Designing a minibinder for a DUF1707 SHOCT-like domain

The target is the DUF1707 SHOCT-like domain-containing protein from Brevibacterium.

Target sequence: MNHSDDPVVRIRIGHAECEAVIDTLRDAAADGRLTLDELDERIGCAAEARVFGDVDALVADLPVRRPSDQLRPLSAPH

Starting binder sequence: SDGYEKFLAKIHRRVAEKMIKEAGISEEKAEEIRKEVERKIKTEPAAETMRYLLGVFLLAEVEKSKESKAKAERKGIKIFKKIIKEALEEEGNQ

Predicted complex (target, then binder):
């Protein structure tokens, strides 16, 4: 079951994860997926994020790999 | 429509020059930016040129800043919005 009980999303992030999400958000704005106001707001949220769940939420509507997925093996093709 | 496209091109060029100055971008990089702006003006929708400039500007602001990436980019967004406003005002007075 992968929701509020998923332990990966409660793992604390560090400086590197925060900066990586900000890079993702900037690229999304450059692709036209976020307005300047949305970019500013999400960067502010990223700066205050504490766990992977916080930063996963910031990119949930973007076509990018979730930050927490770096803590999981890549899916193998079947 | 030709007049509007020429107006937008002037805005993009003015924004590029202002951000080059603001971010302290080297002349070598500035020339690359100018060439890419001219290419995009001719080949892509106007919105693509502005998105390109935003991405280049924010990366340049982060590179020169001693602050956190978040703080530098948020400040850069405010500055970029001001640059656009100034460029629009200056072209409207021409």
């Amino acid at each position: 079951m992968n929701h509020s009980d998923d332990p990966v999303v409660r793992i604390r992030i560090g400086h590197a994860e925060c900066e990586a999400v900000i890079d993702t958000l900037r690229d999304a704005a450059a692709d036209g997926r976020l307005t300047l106001d949305e970019l500013d707001e999400r960067i502010g949220c990223a700066a205050e994020a504490r766990v992977f769940g916080d930063v996963d939420a910031l990119v949930a509507d973007l076509p990018v790999r979730r930050p927490s997925d770096q803590l999981r093996p890549l899916s193998a093709p079947h | 429509s030709d007049g509007y496209e020429k107006f937008l091109a002037k805005i993009h060029r003015r924004v590029a020059e202002k951000m080059i100055k603001e971010a302290g971008i080297s002349e070598e990089k500035a020339e690359e930016i100018r060439k890419e702006v001219e290419r995009k003006i001719k080949t892509e929708p106007a919105a693509e040129t502005m998105r390109y400039l935003l991405g280049v500007f924010l990366l340049a602001e982060v590179e020169k800043s001693k602050e956190s990436k978040a703080k530098a980019e948020r400040k850069g967004i405010k500055i970029f919005k001001k640059i656009i406003k100034e460029a629009l005002e200056e072209e409207g007075n021409q």

All structures here are predicted, and every binding outcome is computed from them rather than measured.

Design 1. What does K69H, in the binder's fourth helix, do to the starting design? Result: Predicted affinity is lower. K69 lies against target E19, I22 and D23, forming a salt bridge with D23. The variant cannot be placed reliably, but histidine, shorter and mostly uncharged, is probably a poor partner for this acidic patch. The starting design remains the current lead.

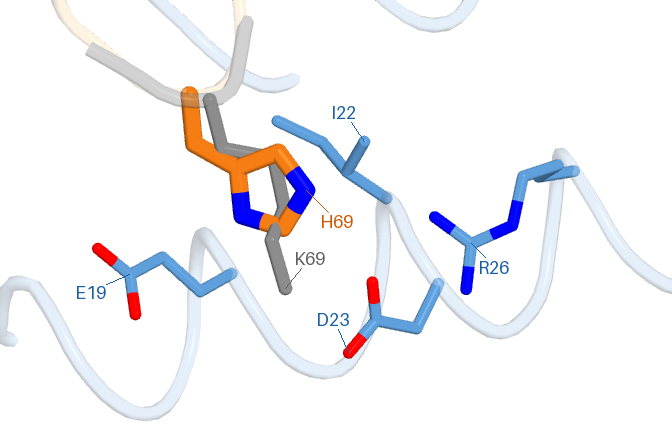
K69H near target E19, I22, D23 and R26, with the old side chain gray, the new one orange and target residues blue. Only one of the repeated predictions is pictured each time, with dashes for its possible hydrogen bonds; the text counts only contacts that most of the models share.

Design 2. How does E73M, one turn along that helix, fare? Result: The modelled interaction gets stronger, and this becomes the current lead. E73 touches target I22 and forms a salt bridge with R26, but sits near the like-charged D23. Methionine rests against target R26 and I43, while binder I77 gains contact with target L36. Removing repulsion and adding nonpolar contact apparently outweigh the lost bridge.

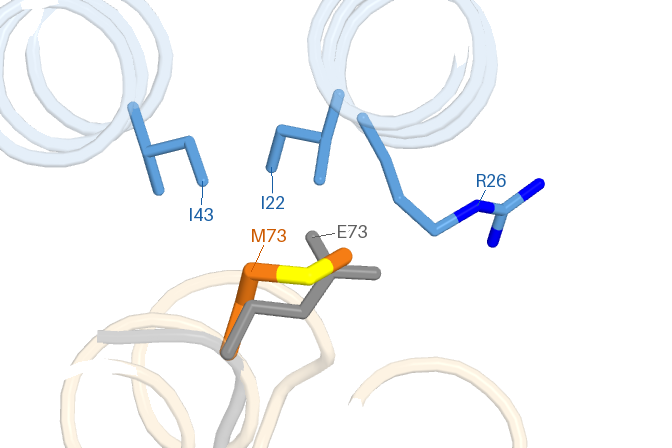
E73M with target I22, R26 and I43.

Design 3. Does I25M, in a binder loop, matter? Result: The ranking is essentially unchanged. Neither hydrophobic side chain makes steady contact with the target, and the change is not kept.

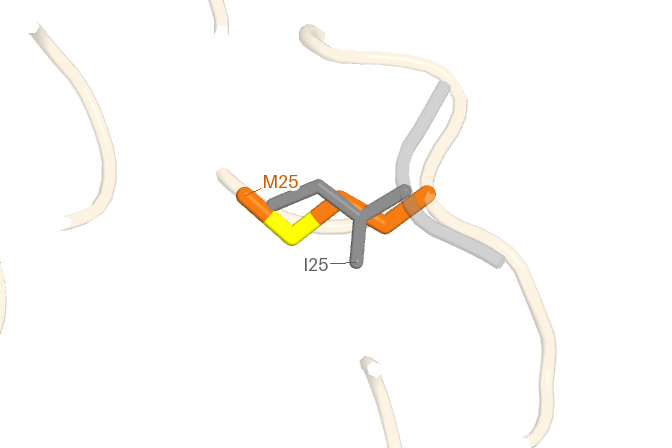
I25M, with no target residue close enough to draw.

Design 4. What follows from K69M, R74L and F80Y, all in helix 4? Result: Predicted affinity is much lower. M69 still touches target E19 and I22 but loses the bridge to D23. L74 meets target D40 and I43 without arginine's bridge to D40. Position 80 only grazes target L36 either way. Losing two charge pairs is the likely cost, though the changes are not separated.

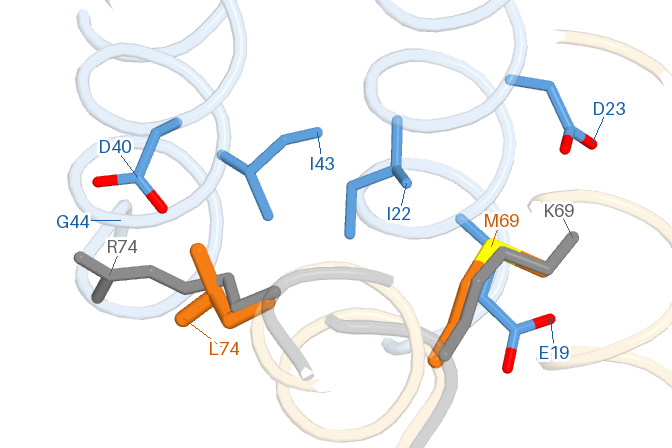
K69M and R74L with target E19, I22, D23, D40, I43 and G44.

Design 5. How do R51N and L59E in helix 3 combine with R74W? Result: The design ranks far lower, with no trustworthy placement on the target. In the current lead, R51 touches target A30 and G32, L59 touches R26, and R74 pairs with D40. Removing two positive charges and adding a negative one probably suits this acidic surface badly, but no single change can be blamed.

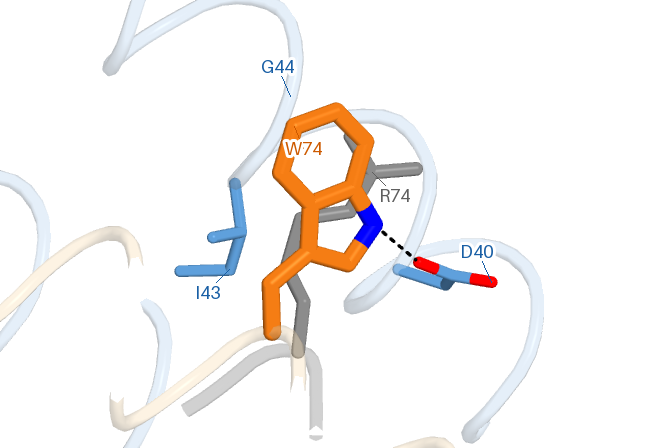
R74W with target D40, I43 and G44.

Design 6. What about I11G in helix 1, together with R51K and M73T? Result: Predicted affinity stays about level, so Design 2 remains the current lead. K51 keeps the contacts with target A30 and G32 and adds a hydrogen bond to the backbone of D31. The smaller T73 retains target I43 but loses R26. Position 11 has no steady target contact. Gains and losses may cancel.

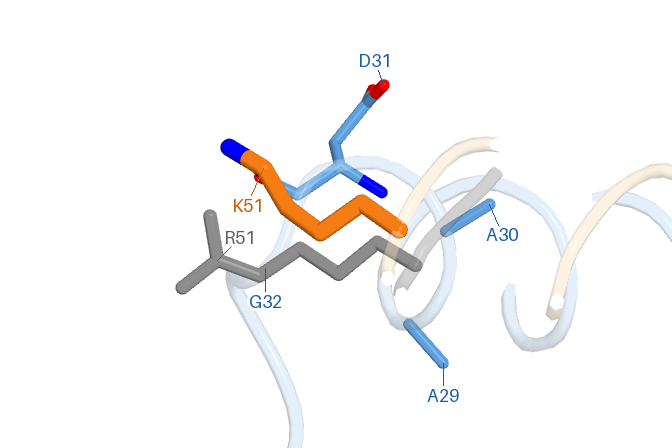
R51K with target A29, A30, D31 and G32.

Design 7. What happens with K69M, R74E and K81Y? Result: The modelled interaction gets much weaker, and the binding arrangement is uncertain. The original residues form helix 4's salt bridges to target D23, D40 and D37, respectively. All three positive charges go, and E74 would face the like-charged D40, which plausibly explains the combined loss.

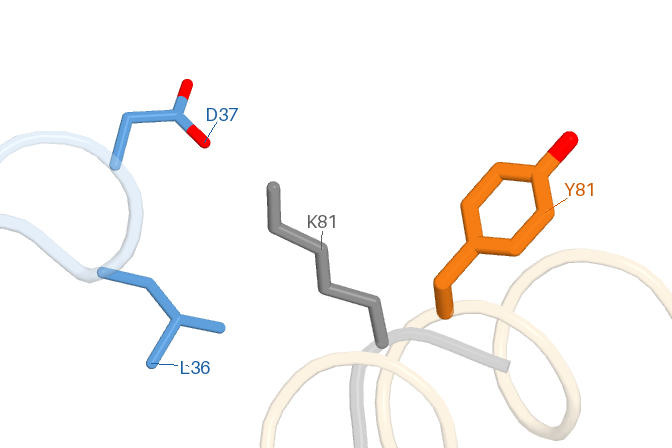
K81Y with target L36 and D37, the variant laid onto the earlier design's pose.

Design 8. How does I77V in helix 4 compare with the current lead? Result: It ranks lower. I77 touches target L36, L39 and D40, while valine, one carbon smaller, reaches only the two leucines. The fit may be looser in this version of the binder.

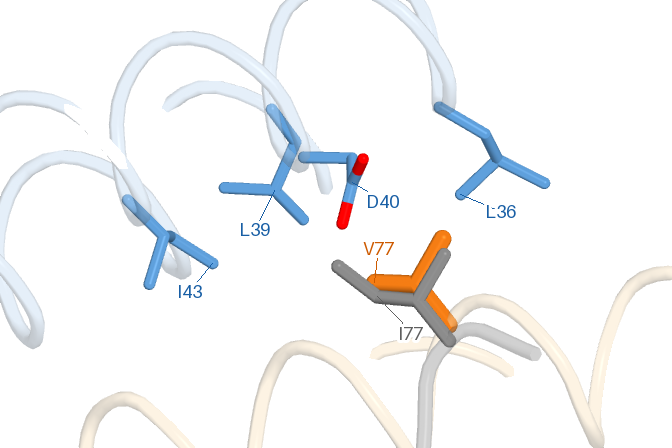
I77V with target L36, L39, D40 and I43.

Design 9. Where do L58I, K69E and F80A leave the binder? Result: Predicted affinity is far lower, and no dependable pose emerges. In the current lead, L58 touches target R26 and F80 brushes L36. K69E would put a negative charge beside target E19 and D23, making it the likeliest cause, although it is not tested alone.

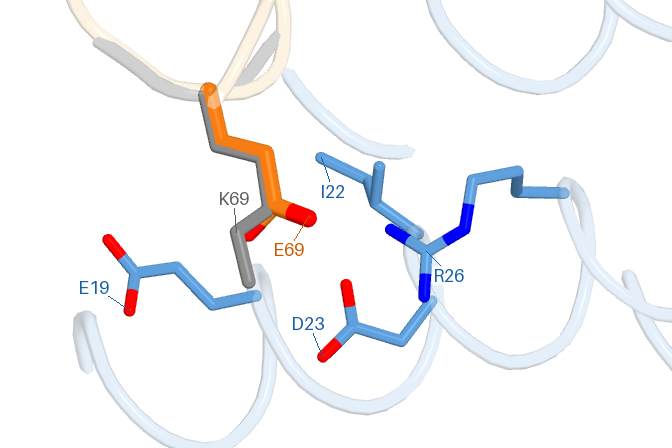
K69E with target E19, I22, D23 and R26.

Design 10. What is the effect of K66G, in the loop before helix 4? Result: The modelled interaction holds roughly steady, and the change is not kept. Neither residue has a lasting target contact, suggesting that positive charge matters mainly where it has a partner.

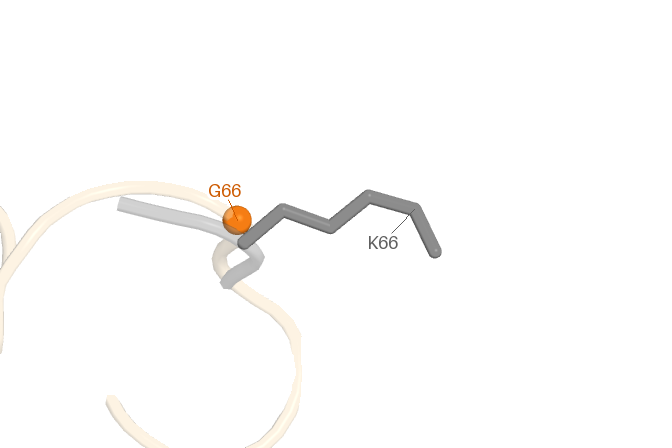
K66G, with no target residue within drawing range.

Design 11. How does K69Q perform? Result: Predicted affinity is lower. Neutral glutamine touches only target E19, giving up I22 and the bridge to D23. Helix 3 also shifts its contacts, gaining target D27 and A29 while losing G32, L36 and the touch of binder L58 on R26. Every replacement of K69 so far removes its positive charge and appears in a lower-ranked design, suggesting that the charge matters.

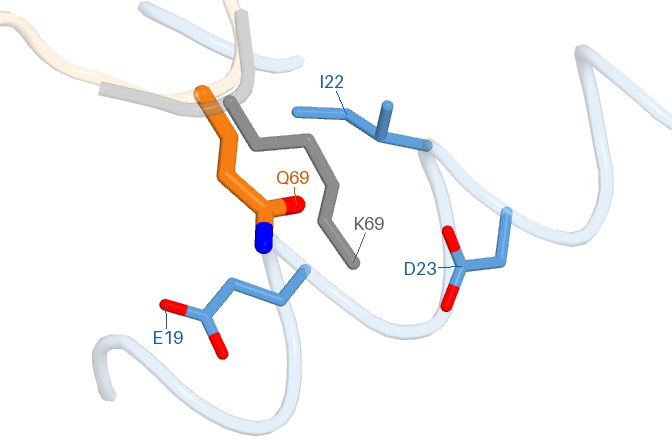
K69Q with target E19, I22 and D23.

Design 12. What does the same swap do further along helix 4, as K81Q? Result: The modelled interaction gets weaker. Glutamine keeps the contact with target L36, but the salt bridge to D37 becomes a hydrogen bond. Binder K78 picks up a bridge to target D40, which apparently does not compensate.

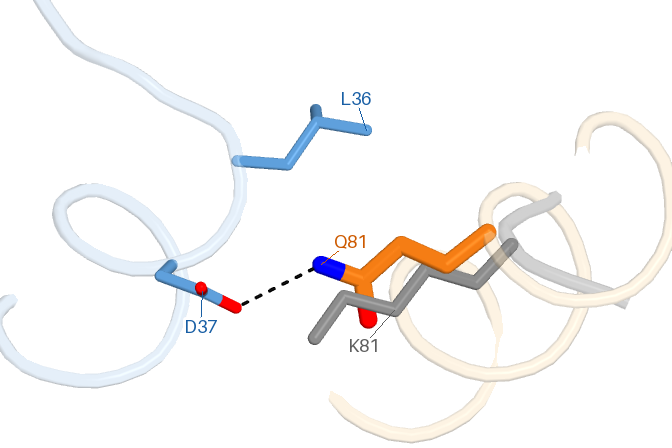
K81Q with target L36 and D37.

Design 13. What comes of S26P in a loop, A47G in helix 3, and I77V? Result: This design ranks far higher and becomes the current lead, carrying all three changes along with E73M. P26 has no steady target contact, G47 just brushes target A30, and V77 again touches L36 and L39 without D40. Along helix 3, M50 gains target A29, R51 trades G32 for D27, and E48 approaches the like-charged D31. Binder L54 leaves target L36, and L58 leaves R26. Since I77V alone ranks lower, the gain presumably needs proline, glycine or both, perhaps to reseat helix 3. Similar shifts occur in Design 11, however, so they cannot be the whole explanation.

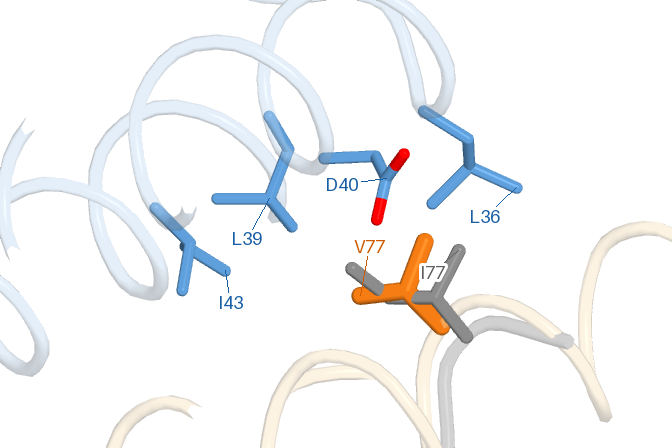
I77V with target L36, L39, D40 and I43.

Design 14. How does the current lead respond to Y4E in helix 1? Result: Predicted affinity is much lower. Neither residue contacts the target steadily, yet binder M50 loses target A29, and R51 moves its contact from D27 toward D31 and G32. Replacing an aromatic ring with a charge may disturb the binder's own fold and so shift helix 3.

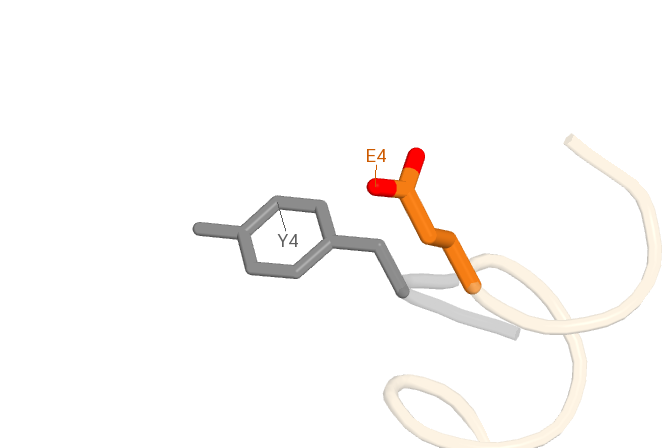
Y4E, with the old binder laid onto the new pose and no target residue near enough to draw.

Design 15. What does V77L do? Result: The modelled interaction becomes far weaker. Leucine keeps target L36 and L39 and reaches D40, as isoleucine did, so touching D40 is no guarantee of a higher rank. Binder L54 and L58 regain their earlier contacts, while M50 loses target A29 and R51 loses D27. Leucine's size or branching may not fit this lead's arrangement.

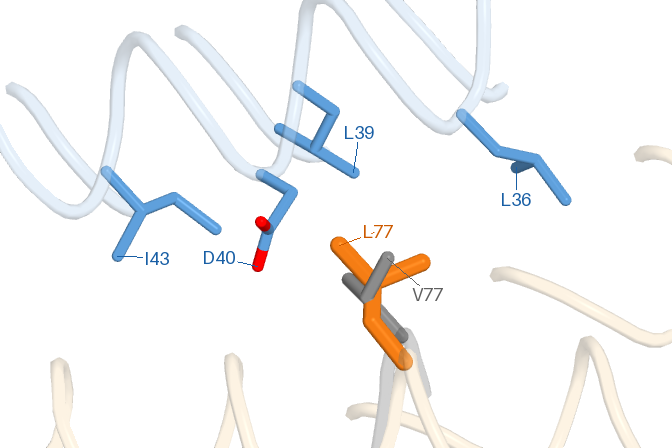
V77L with target L36, L39, D40 and I43.

Design 16. How do L8F in helix 1, E31K in helix 2 and E67L in a loop fare together? Result: They rank far lower. None of these positions steadily touches the target, before or after. Binder M50 and R51 again lose target A29 and D27, while L54 and L58 gain contacts. The effect seems indirect, and the contacts do not reveal which change is responsible.

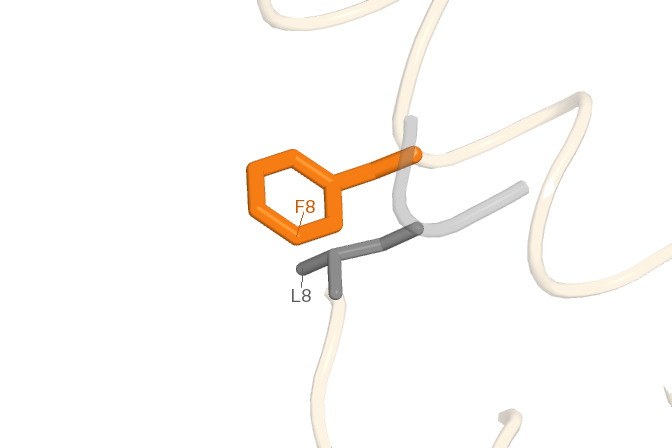
L8F, with the old binder laid onto the new pose and no target residue close enough to show.

Design 17. What about I33V and K40R in helix 2, combined with E67L? Result: Predicted affinity drops sharply. These positions also lack steady target contacts, yet binder M50 and R51 lose the same partners, and L54 meets target A29 and L36. E67L is shared with Design 16 but never isolated, so its role stays uncertain.

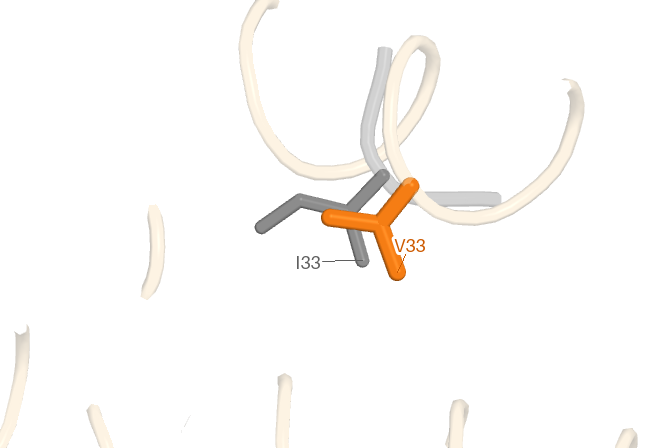
I33V, with the old binder laid onto the new pose and no target residue in range.

Design 13 is the best overall. It carries S26P, A47G, E73M and I77V, ranks far above the start, and has a confidently predicted interface.

Final binder sequence: SDGYEKFLAKIHRRVAEKMIKEAGIPEEKAEEIRKEVERKIKTEPAGETMRYLLGVFLLAEVEKSKESKAKAMRKGVKIFKKIIKEALEEEGNQ

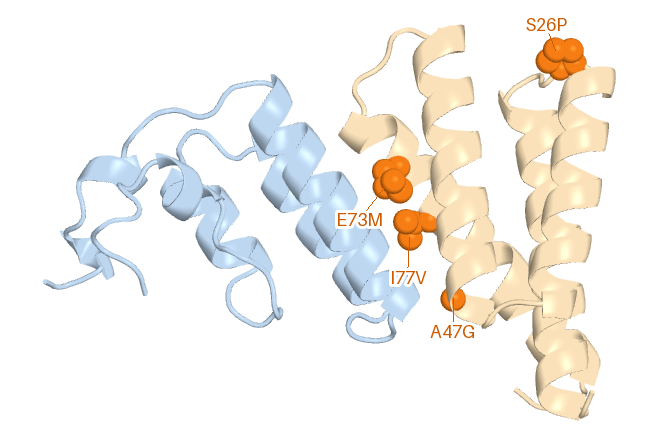
The final complex, with the target pale blue, the binder pale orange and side chains that differ from the start as orange spheres.

The predictions favor a binder whose helix 4 meets the target's acidic residues with long, positive side chains: K69 for D23, R74 for D40 and K81 for D37. Between these, they favor uncharged contact, with M73 against target I22, R26 and I43, and a branched hydrophobic residue at 77 against L36 and L39. The preferred size at 77 depends on context: isoleucine outranks valine earlier, while valine outranks leucine alongside P26 and G47.

On helix 3, the favored arrangement has M50 against target A29, L54 against R26, and R51 forming salt bridges with D27 and D31. The predictions argue against neutralizing or reversing the paired positive charges, or placing glutamate at 73 near target D23. They also favor keeping Y4 and treating the rest of the binder's framework cautiously, since changes away from the interface can greatly weaken the modelled interaction.